The target is ribonuclease HI from an unclassified Mycobacterium.

Target sequence: MTDVVVIHTDGGCRPNPGPGGWGAVLRMRQHVREMCGGEAGSTSNNRMELTAPIMALEALTRPVSVHLYTDSTYVRNGITQWVAGWERNGWLTAAKQPVKNVDLWQRLQIACARHQVEWFWVKG

Starting nanobody, numbered sequentially along the chain: EVQLVESGGGVVQPGGSLRLSCVASRISVSSSNLAWYRQTPGNQRDWLATIASDGSLYYADSVKGRFTVSRDNAKNTVYLQMNSLRPEDTALYYCRDKLLQYWGQGTLVTVSS

Here is the predicted structure of the unmutated complex.
Amino acid sequence: MTDVVVIHTDGGCRPNPGPGGWGAVLRMRQHVREMCGGEAGSTSNNRMELTAPIMALEALTRPVSVHLYTDSTYVRNGITQWVAGWERNGWLTAAKQPVKNVDLWQRLQIACARHQVEWFWVKG
Amino acid sequence: EVQLVESGGGVVQPGGSLRLSCVASRISVSSSNLAWYRQTPGNQRDWLATIASDGSLYYADSVKGRFTVSRDNAKNTVYLQMNSLRPEDTALYYCRDKLLQYWGQGTLVTVSS
């Protein structure tokens, strides 16, 4: 049986004190790791919702299978609707400008490259 | 709709080689993470190799040194060169975009002694 890391992400930091922005809980068997953080300067909910899975995936030191849970409609819409078009056109808008939050989307793409990630969409 | 079409499977003797192709439609292989997986009946799909959008290459320990992933951007195609094939490499081989949750139909490789 292949071990799976179960990751839950949200737009908050646990516990207090912690910077605001994002949080993740990683579970494998009986092991649990909690992560949280914020981003200096101006940011948005969408950027924090992307940052949580990025940070969790980047914390994994070897290739693993991942079940990744998020309640982010933004992440869900990106994965299920937008990324195919962005991968088709080189991550550009019709006006030949980088898509919004392209830095985090491409970082997420790279963070997924070594792992076997399955996304699970939960109601917020 | 995104399509990934695998081909190049067949029957080969142990120690032999095969080159699999994955032709992509409606995504660009140069802007995508594409990966190869294989599956035997009754088992989950096993990851084998990834070529990331930035050109980085990753391999499962089980195939490292024997399999090589590459791409040809002009043909929008990703390849899996399989050398030193063994009977346990017999499987249905799939390519996948690692960010999109989409699988192709697969191509069968049989390594028979």
């Amino acid at each position: 049986m292949t071990d799976v890391v179960v990751i839950h992400t949200d737009g908050g930091c646990r516990p207090n004190p912690g910077p605001g922005g994002w949080g993740a809980v990683l579970r494998m068997r009986q092991h649990v790791r909690e992560m949280c953080g914020g981003e200096a300067g101006s940011t948005s909910n969408n950027r924090m919702e992307l940052t949580a899975p990025i940070m969790a995936l980047e914390a994994l030191t070897r290739p693993v299978s991942v079940h990744l849970y998020t309640d982010s409609t933004y992440v869900r819409n990106g994965i299920t609707q937008w990324v195919a078009g962005w991968e088709r056109n080189g991550w550009l808008t019709a006006a030949k400008q980088p898509v919004k939050n392209v830095d985090l989307w491409q970082r997420l793409q790279i963070a997924c490259a070594r792992h076997q990630v399955e996304w699970f969409w939960v109601k917020g | 709709e995104v399509q990934l079409v695998e081909s190049g499977g067949g029957v080969v003797q142990p120690g032999g080689s095969l080159r699999l192709s994955c032709v992509a439609s409606r995504i660009s292989v140069s802007s995508s993470n594409l990966a190869w997986y294989r599956q035997t009946p009754g088992n989950q799909r096993d990851w084998l190799a990834t070529i990331a959008s930035d050109g980085s290459l990753y391999y499962a320990d089980s195939v490292k040194g024997r399999f090589t992933v590459s791409r040809d951007n002009a043909k929008n195609t990703v390849y899996l060169q399989m050398n030193s094939l063994r009977p346990e490499d017999t499987a249905l081989y799939y390519c996948r975009d690692k960010l999109l949750q989409y699988w192709g139909q697969g191509t069968l490789v049989t390594v028979s002694s």

All structures and effects described here come from computational predictions assessed at the interface, not from measurements.

The first design carries p.Arg26Ile in CDR1, where the arginine's backbone hydrogen-bonds to target Arg88. The substitution is predicted to be strongly deleterious. No reliable binding pose emerges, which a backbone contact alone does not explain, and the starting nanobody remains the parent.

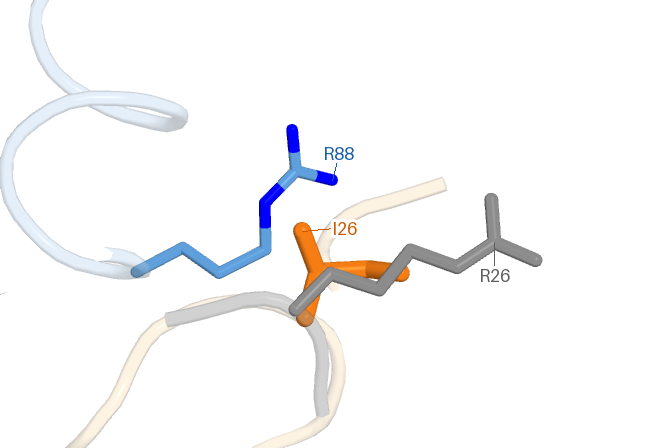
p.Arg26Ile beside target Arg88, with the old side chain gray, the new one orange and target residues blue. In every panel, a dashed line is a polar contact in that particular model; the text follows the consensus of the predictions, so the two can differ.

In p.Ser28Pro, the original serine lies against target Arg88 and shares a backbone-to-backbone hydrogen bond with Glu87. Predicted binding is greatly reduced, and serine stays. The nanobody cannot be placed with confidence, perhaps because proline, which lacks an amide hydrogen and restricts the backbone, disrupts that pairing.

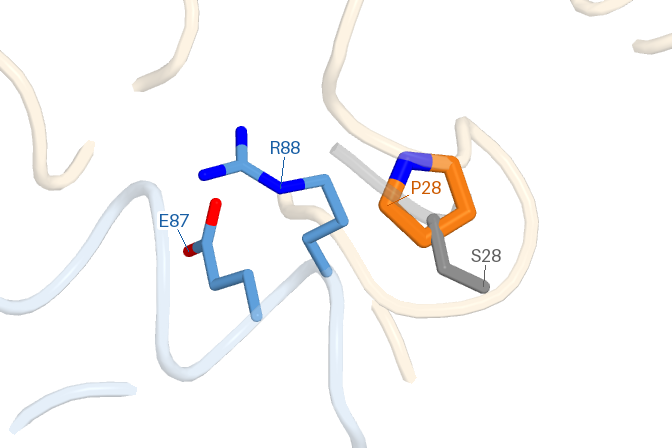
p.Ser28Pro with target Glu87 and Arg88.

The substitution p.Ser31His replaces a serine that touches target Glu87 and hydrogen-bonds through its backbone to Trp91 and Gln109. The modelled interface improves, and this design becomes the parent. Histidine keeps the Glu87 and Gln109 contacts, loses the Trp91 bond and reaches target Gly90. Its ring probably covers loop surface that serine is too short to reach.

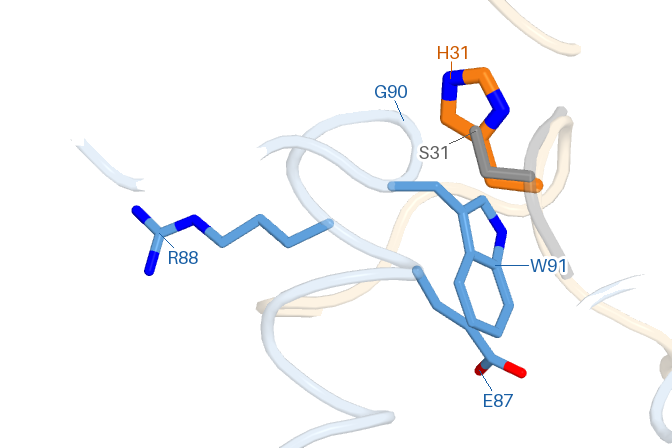
p.Ser31His with target Glu87, Arg88, Gly90 and Trp91.

Next door, p.Ser32Lys alters a serine hydrogen-bonded to target Glu87. The result is a large predicted loss, so the parent stands. No convincing pose is found: although lysine complements glutamate in charge, it may be too long for a space that suits a hydroxyl.

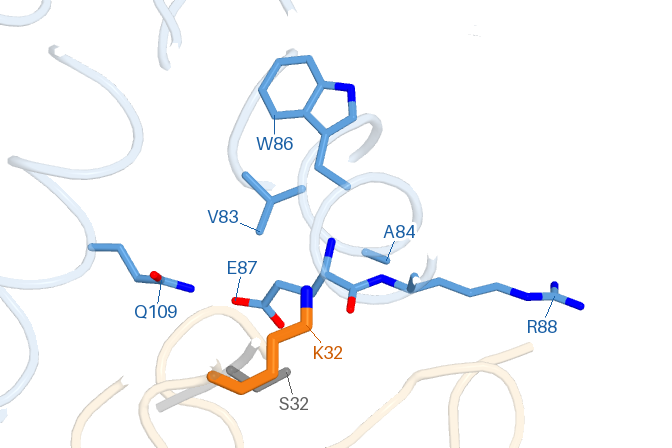
p.Ser32Lys overlaid on the parent's pose, near target Val83, Glu87 and Gln109.

With p.His31Tyr, a larger ring replaces the one resting on target Glu87 and Gly90. Predicted binding is essentially unchanged, and histidine is retained. Tyrosine preserves the histidine's contacts and adds target Asn89, while binder Lys98 loses its bond to the target Ala113 backbone. Either ring seems adequate here.

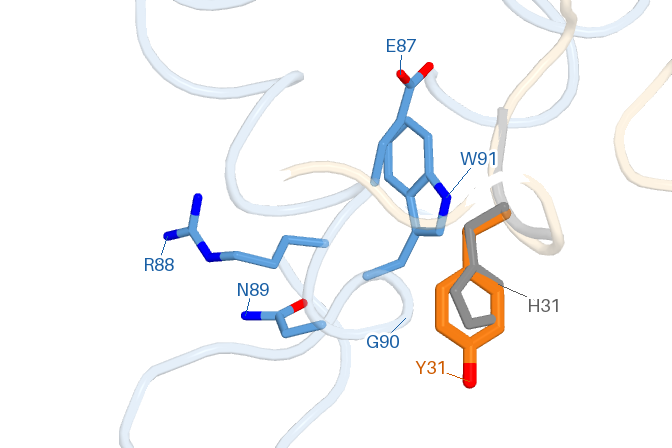
p.His31Tyr with target Glu87, Asn89 and Gly90.

In CDR3, p.Lys98Asn changes a lysine that touches target Ala113 and hydrogen-bonds to Gln116 and the backbones of Ala113 and His115. This brings a large predicted gain and a new parent. Asparagine sits against target Cys112 and bonds to the backbones of Cys112 and Ala113. In the framework, binder Tyr37 and Trp47 leave target Gln116 for the His115 backbone and Arg114, respectively. A short, neutral amide plausibly fits this helix end better than a long, charged chain, though the surrounding shifts may contribute.

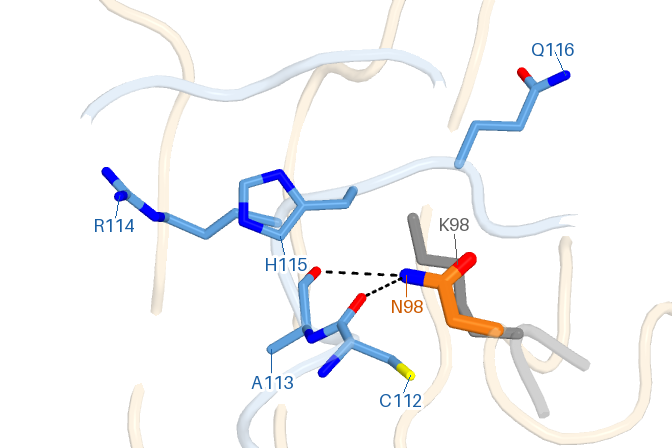
p.Lys98Asn with target Cys112, Ala113, His115 and Gln116.

On this parent, p.Ser32Tyr replaces the serine that both touches and hydrogen-bonds to target Glu87. The modelled interface deteriorates sharply, and the substitution is dropped. There is no dependable pose to inspect, but the ring is probably too bulky.

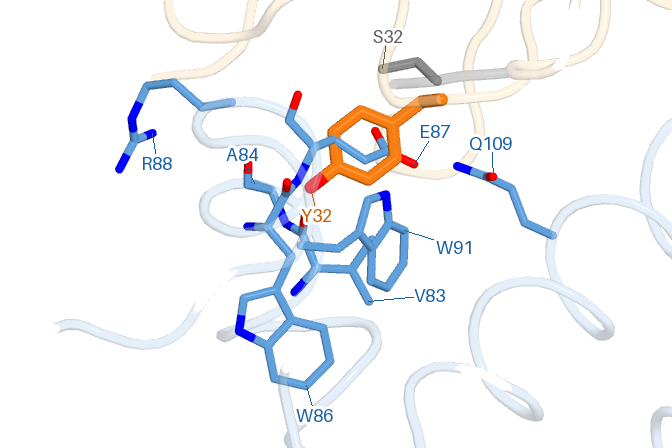
p.Ser32Tyr overlaid on the parent's pose, near target Val83, Glu87 and Trp91.

The substitution p.Leu99Phe concerns a CDR3 leucine nestled against target Ile79, Val83, Leu108 and Gln109. It is predicted to be beneficial and is carried forward. Phenylalanine keeps those neighbours and adds target Trp105 and Cys112, apparently filling the largely hydrophobic patch between the helices more completely. Elsewhere, binder Tyr37 and Trp47 regain target Gln116, while binder Arg26 and His31 lose their backbone bonds to target Arg88 and Trp91, respectively.

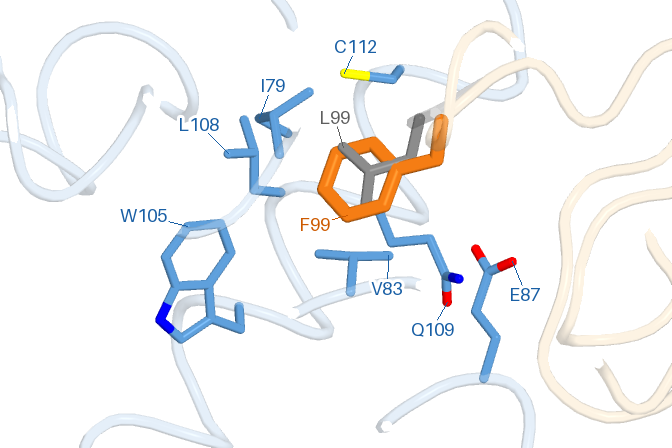
p.Leu99Phe with target Ile79, Val83, Trp105, Leu108 and Cys112.

In CDR2, p.Asp54Asn removes the charge from a residue lying against target Ile110. The change is predicted to be neutral, and aspartate stays. The similarly shaped asparagine makes the same contact, suggesting that charge matters little here.

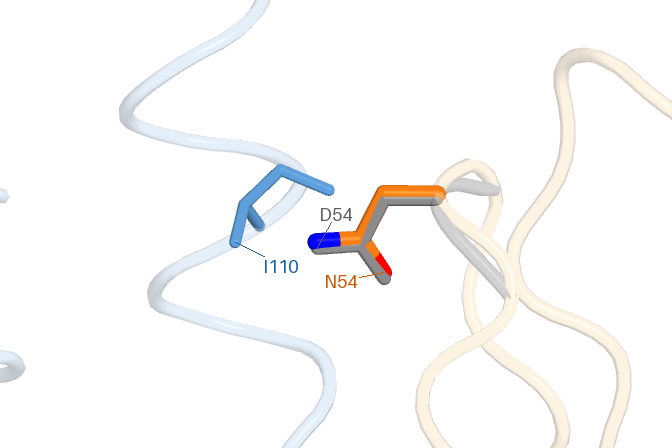
p.Asp54Asn with target Ile110.

Also in CDR2, p.Leu57Ile affects a leucine with no consistent target contact. Predicted binding is about the same, so the parent is kept. Isoleucine likewise finds no lasting partner, which probably explains the indifference, although binder Arg26 recovers its backbone bond to target Arg88.

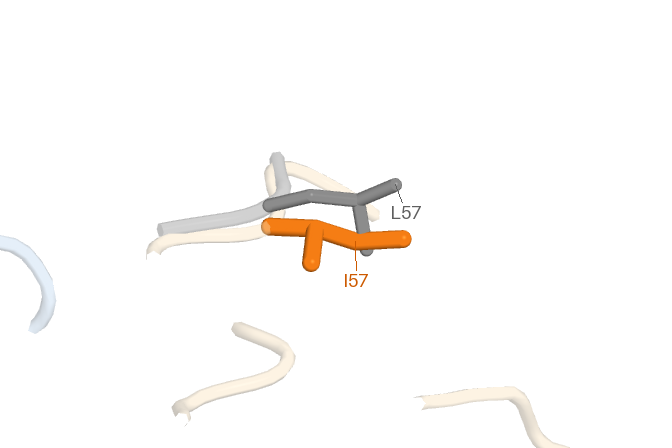
p.Leu57Ile, with no target residue near enough to draw.

The design with p.Phe99Tyr adds a hydroxyl to the ring surrounded by target Ile79, Val83, Trp105, Leu108, Gln109 and Cys112. A large predicted loss follows, and phenylalanine stays. The pose becomes uncertain; a likely cause is the cost of fitting a polar group into snug, mostly nonpolar surroundings.

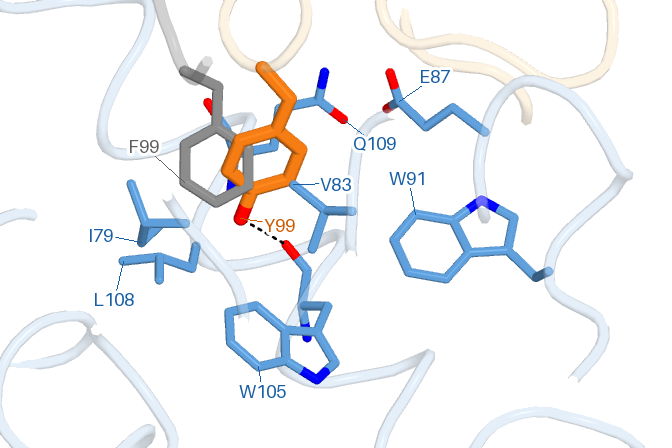
p.Phe99Tyr with target Ile79, Val83, Trp105 and Leu108.

Back in CDR1, p.Ile27Met exchanges an isoleucine that leans on target Ala84 and Glu87. Predicted binding is much reduced, leaving the parent in place. Methionine only grazes target Arg88, and the backbone bond between binder Ser28 and target Glu87 disappears. The branched isoleucine may brace this loop in a way that flexible methionine cannot.

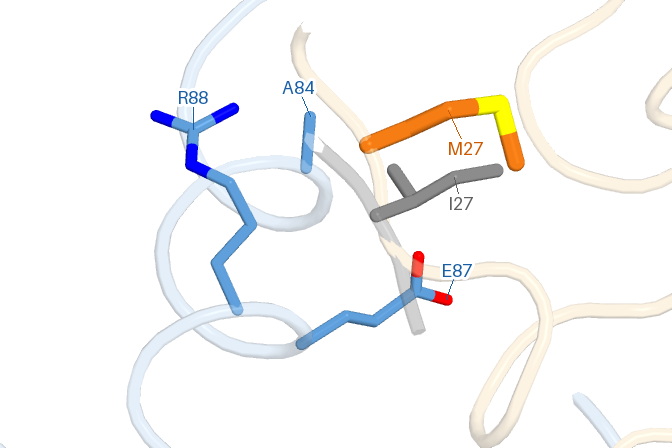
p.Ile27Met with target Ala84, Glu87 and Arg88.

The substitution p.Ser32Tyr now appears on the Phe99 parent, whose serine still hydrogen-bonds to target Glu87. It is again predicted to be strongly deleterious and is discarded. This time tyrosine can be seen against Glu87, bonding to the target Val83 backbone. Despite new bonds elsewhere, binder Ile27 and Ser28 lose their hold on target Glu87, and binder His31 leaves target Gly90. The ring seems to find room only by displacing CDR1.

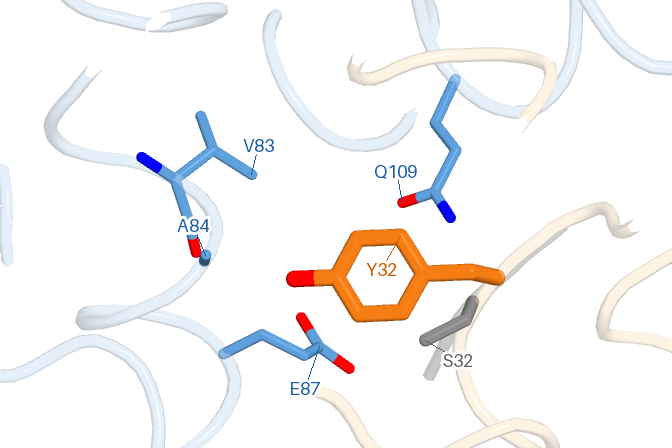
p.Ser32Tyr with target Val83, Ala84, Glu87 and Gln109.

In p.Leu100Tyr, the outgoing CDR3 leucine contacts target Val83 and Ala84. The modelled interface deteriorates severely, so leucine is kept. Without a trustworthy pose the reason is tentative, but these small nonpolar residues may offer too little room for a larger, more polar side chain.

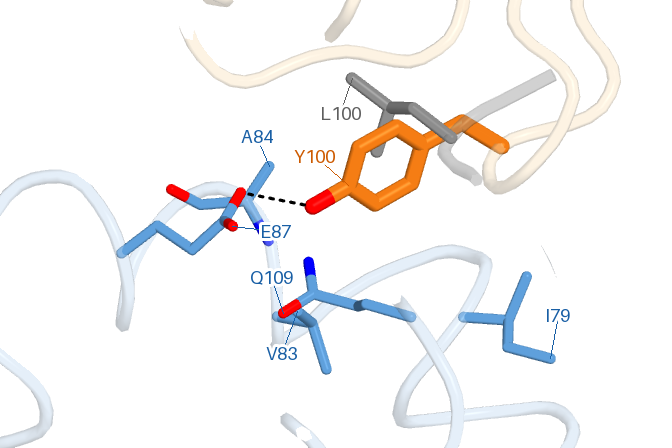
p.Leu100Tyr with target Ile79, Val83 and Ala84.

The substitution p.Asp97His removes a CDR3 negative charge close to the similarly charged target Glu87. Predicted binding is reduced, and aspartate remains. Histidine hydrogen-bonds to Glu87 and other bonds appear, although binder Tyr37 loses its bond to target Gln116. These mostly attractive-looking changes do not readily explain the loss.

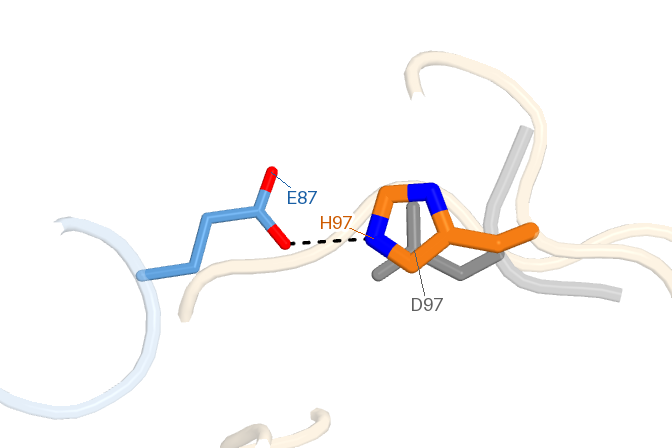
p.Asp97His with target Glu87.

With p.Arg26Lys, the residue replaced is one that, in this parent, only brushes target Ala84 and Arg88. The effect is predicted to be neutral, and arginine stays. Lysine makes the same glancing contacts. Set beside the isoleucine result on the starting nanobody, this suggests that a long, flexible, basic residue suits the position.

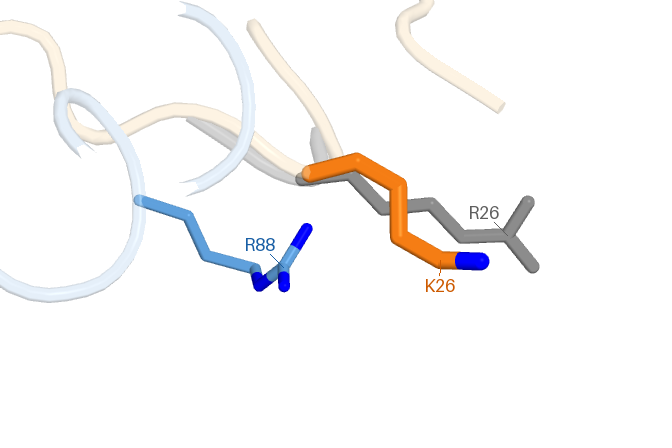
p.Arg26Lys with target Arg88.

The design with p.Phe99Asn puts a small amide in place of the ring lodged among target Ile79, Val83, Trp105 and their neighbours. The predicted loss is large, and the parent is retained. No credible pose results, presumably because asparagine is too small and polar for this patch.

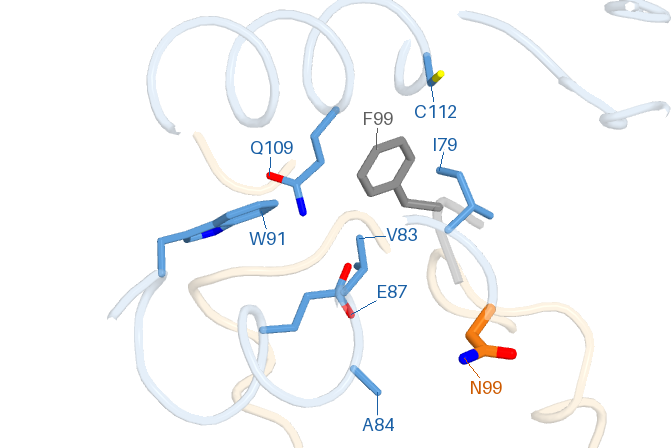
p.Phe99Asn overlaid on the parent's pose, near target Ile79, Val83, Gln109 and Cys112.

The best design overall combines p.Ser31His, p.Lys98Asn and p.Leu99Phe. Its interface is modelled with confidence, and its predicted binding is greatly improved over the start.

Final sequence: EVQLVESGGGVVQPGGSLRLSCVASRISVSHSNLAWYRQTPGNQRDWLATIASDGSLYYADSVKGRFTVSRDNAKNTVYLQMNSLRPEDTALYYCRDNFLQYWGQGTLVTVSS

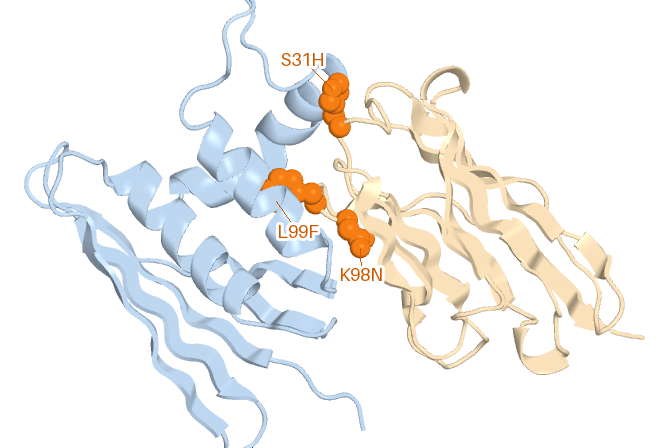
The final complex, with the target pale blue, the binder pale orange and the substituted side chains as orange spheres.

Against this target, the predictions favor a hydrophobic CDR3 tip: binder Phe99 against target Ile79, Val83, Trp105, Leu108 and Cys112, and binder Leu100 over target Val83 and Ala84. They prefer asparagine to lysine at binder position 98, although its bonds to the helix end are not consistent features of the final model. In CDR1 they favor branched Ile27, the Ser28 backbone and small Ser32 gathered around target Glu87, with a histidine or tyrosine ring at binder position 31 reaching target Gly90. Binder Tyr37 and Trp47 at target Gln116, and binder Tyr58 at target Ala113 and Arg114, extend the interface but are not varied here.

Conservative changes at binder positions 26, 54 and 57 are predicted to be tolerated. The models disfavor polar groups at 99, tyrosine at 100, bulk at 32, proline at 28, methionine at 27 and isoleucine at 26. They also disfavor histidine at 97, so relieving an apparent charge conflict and adding hydrogen bonds need not bring a predicted gain.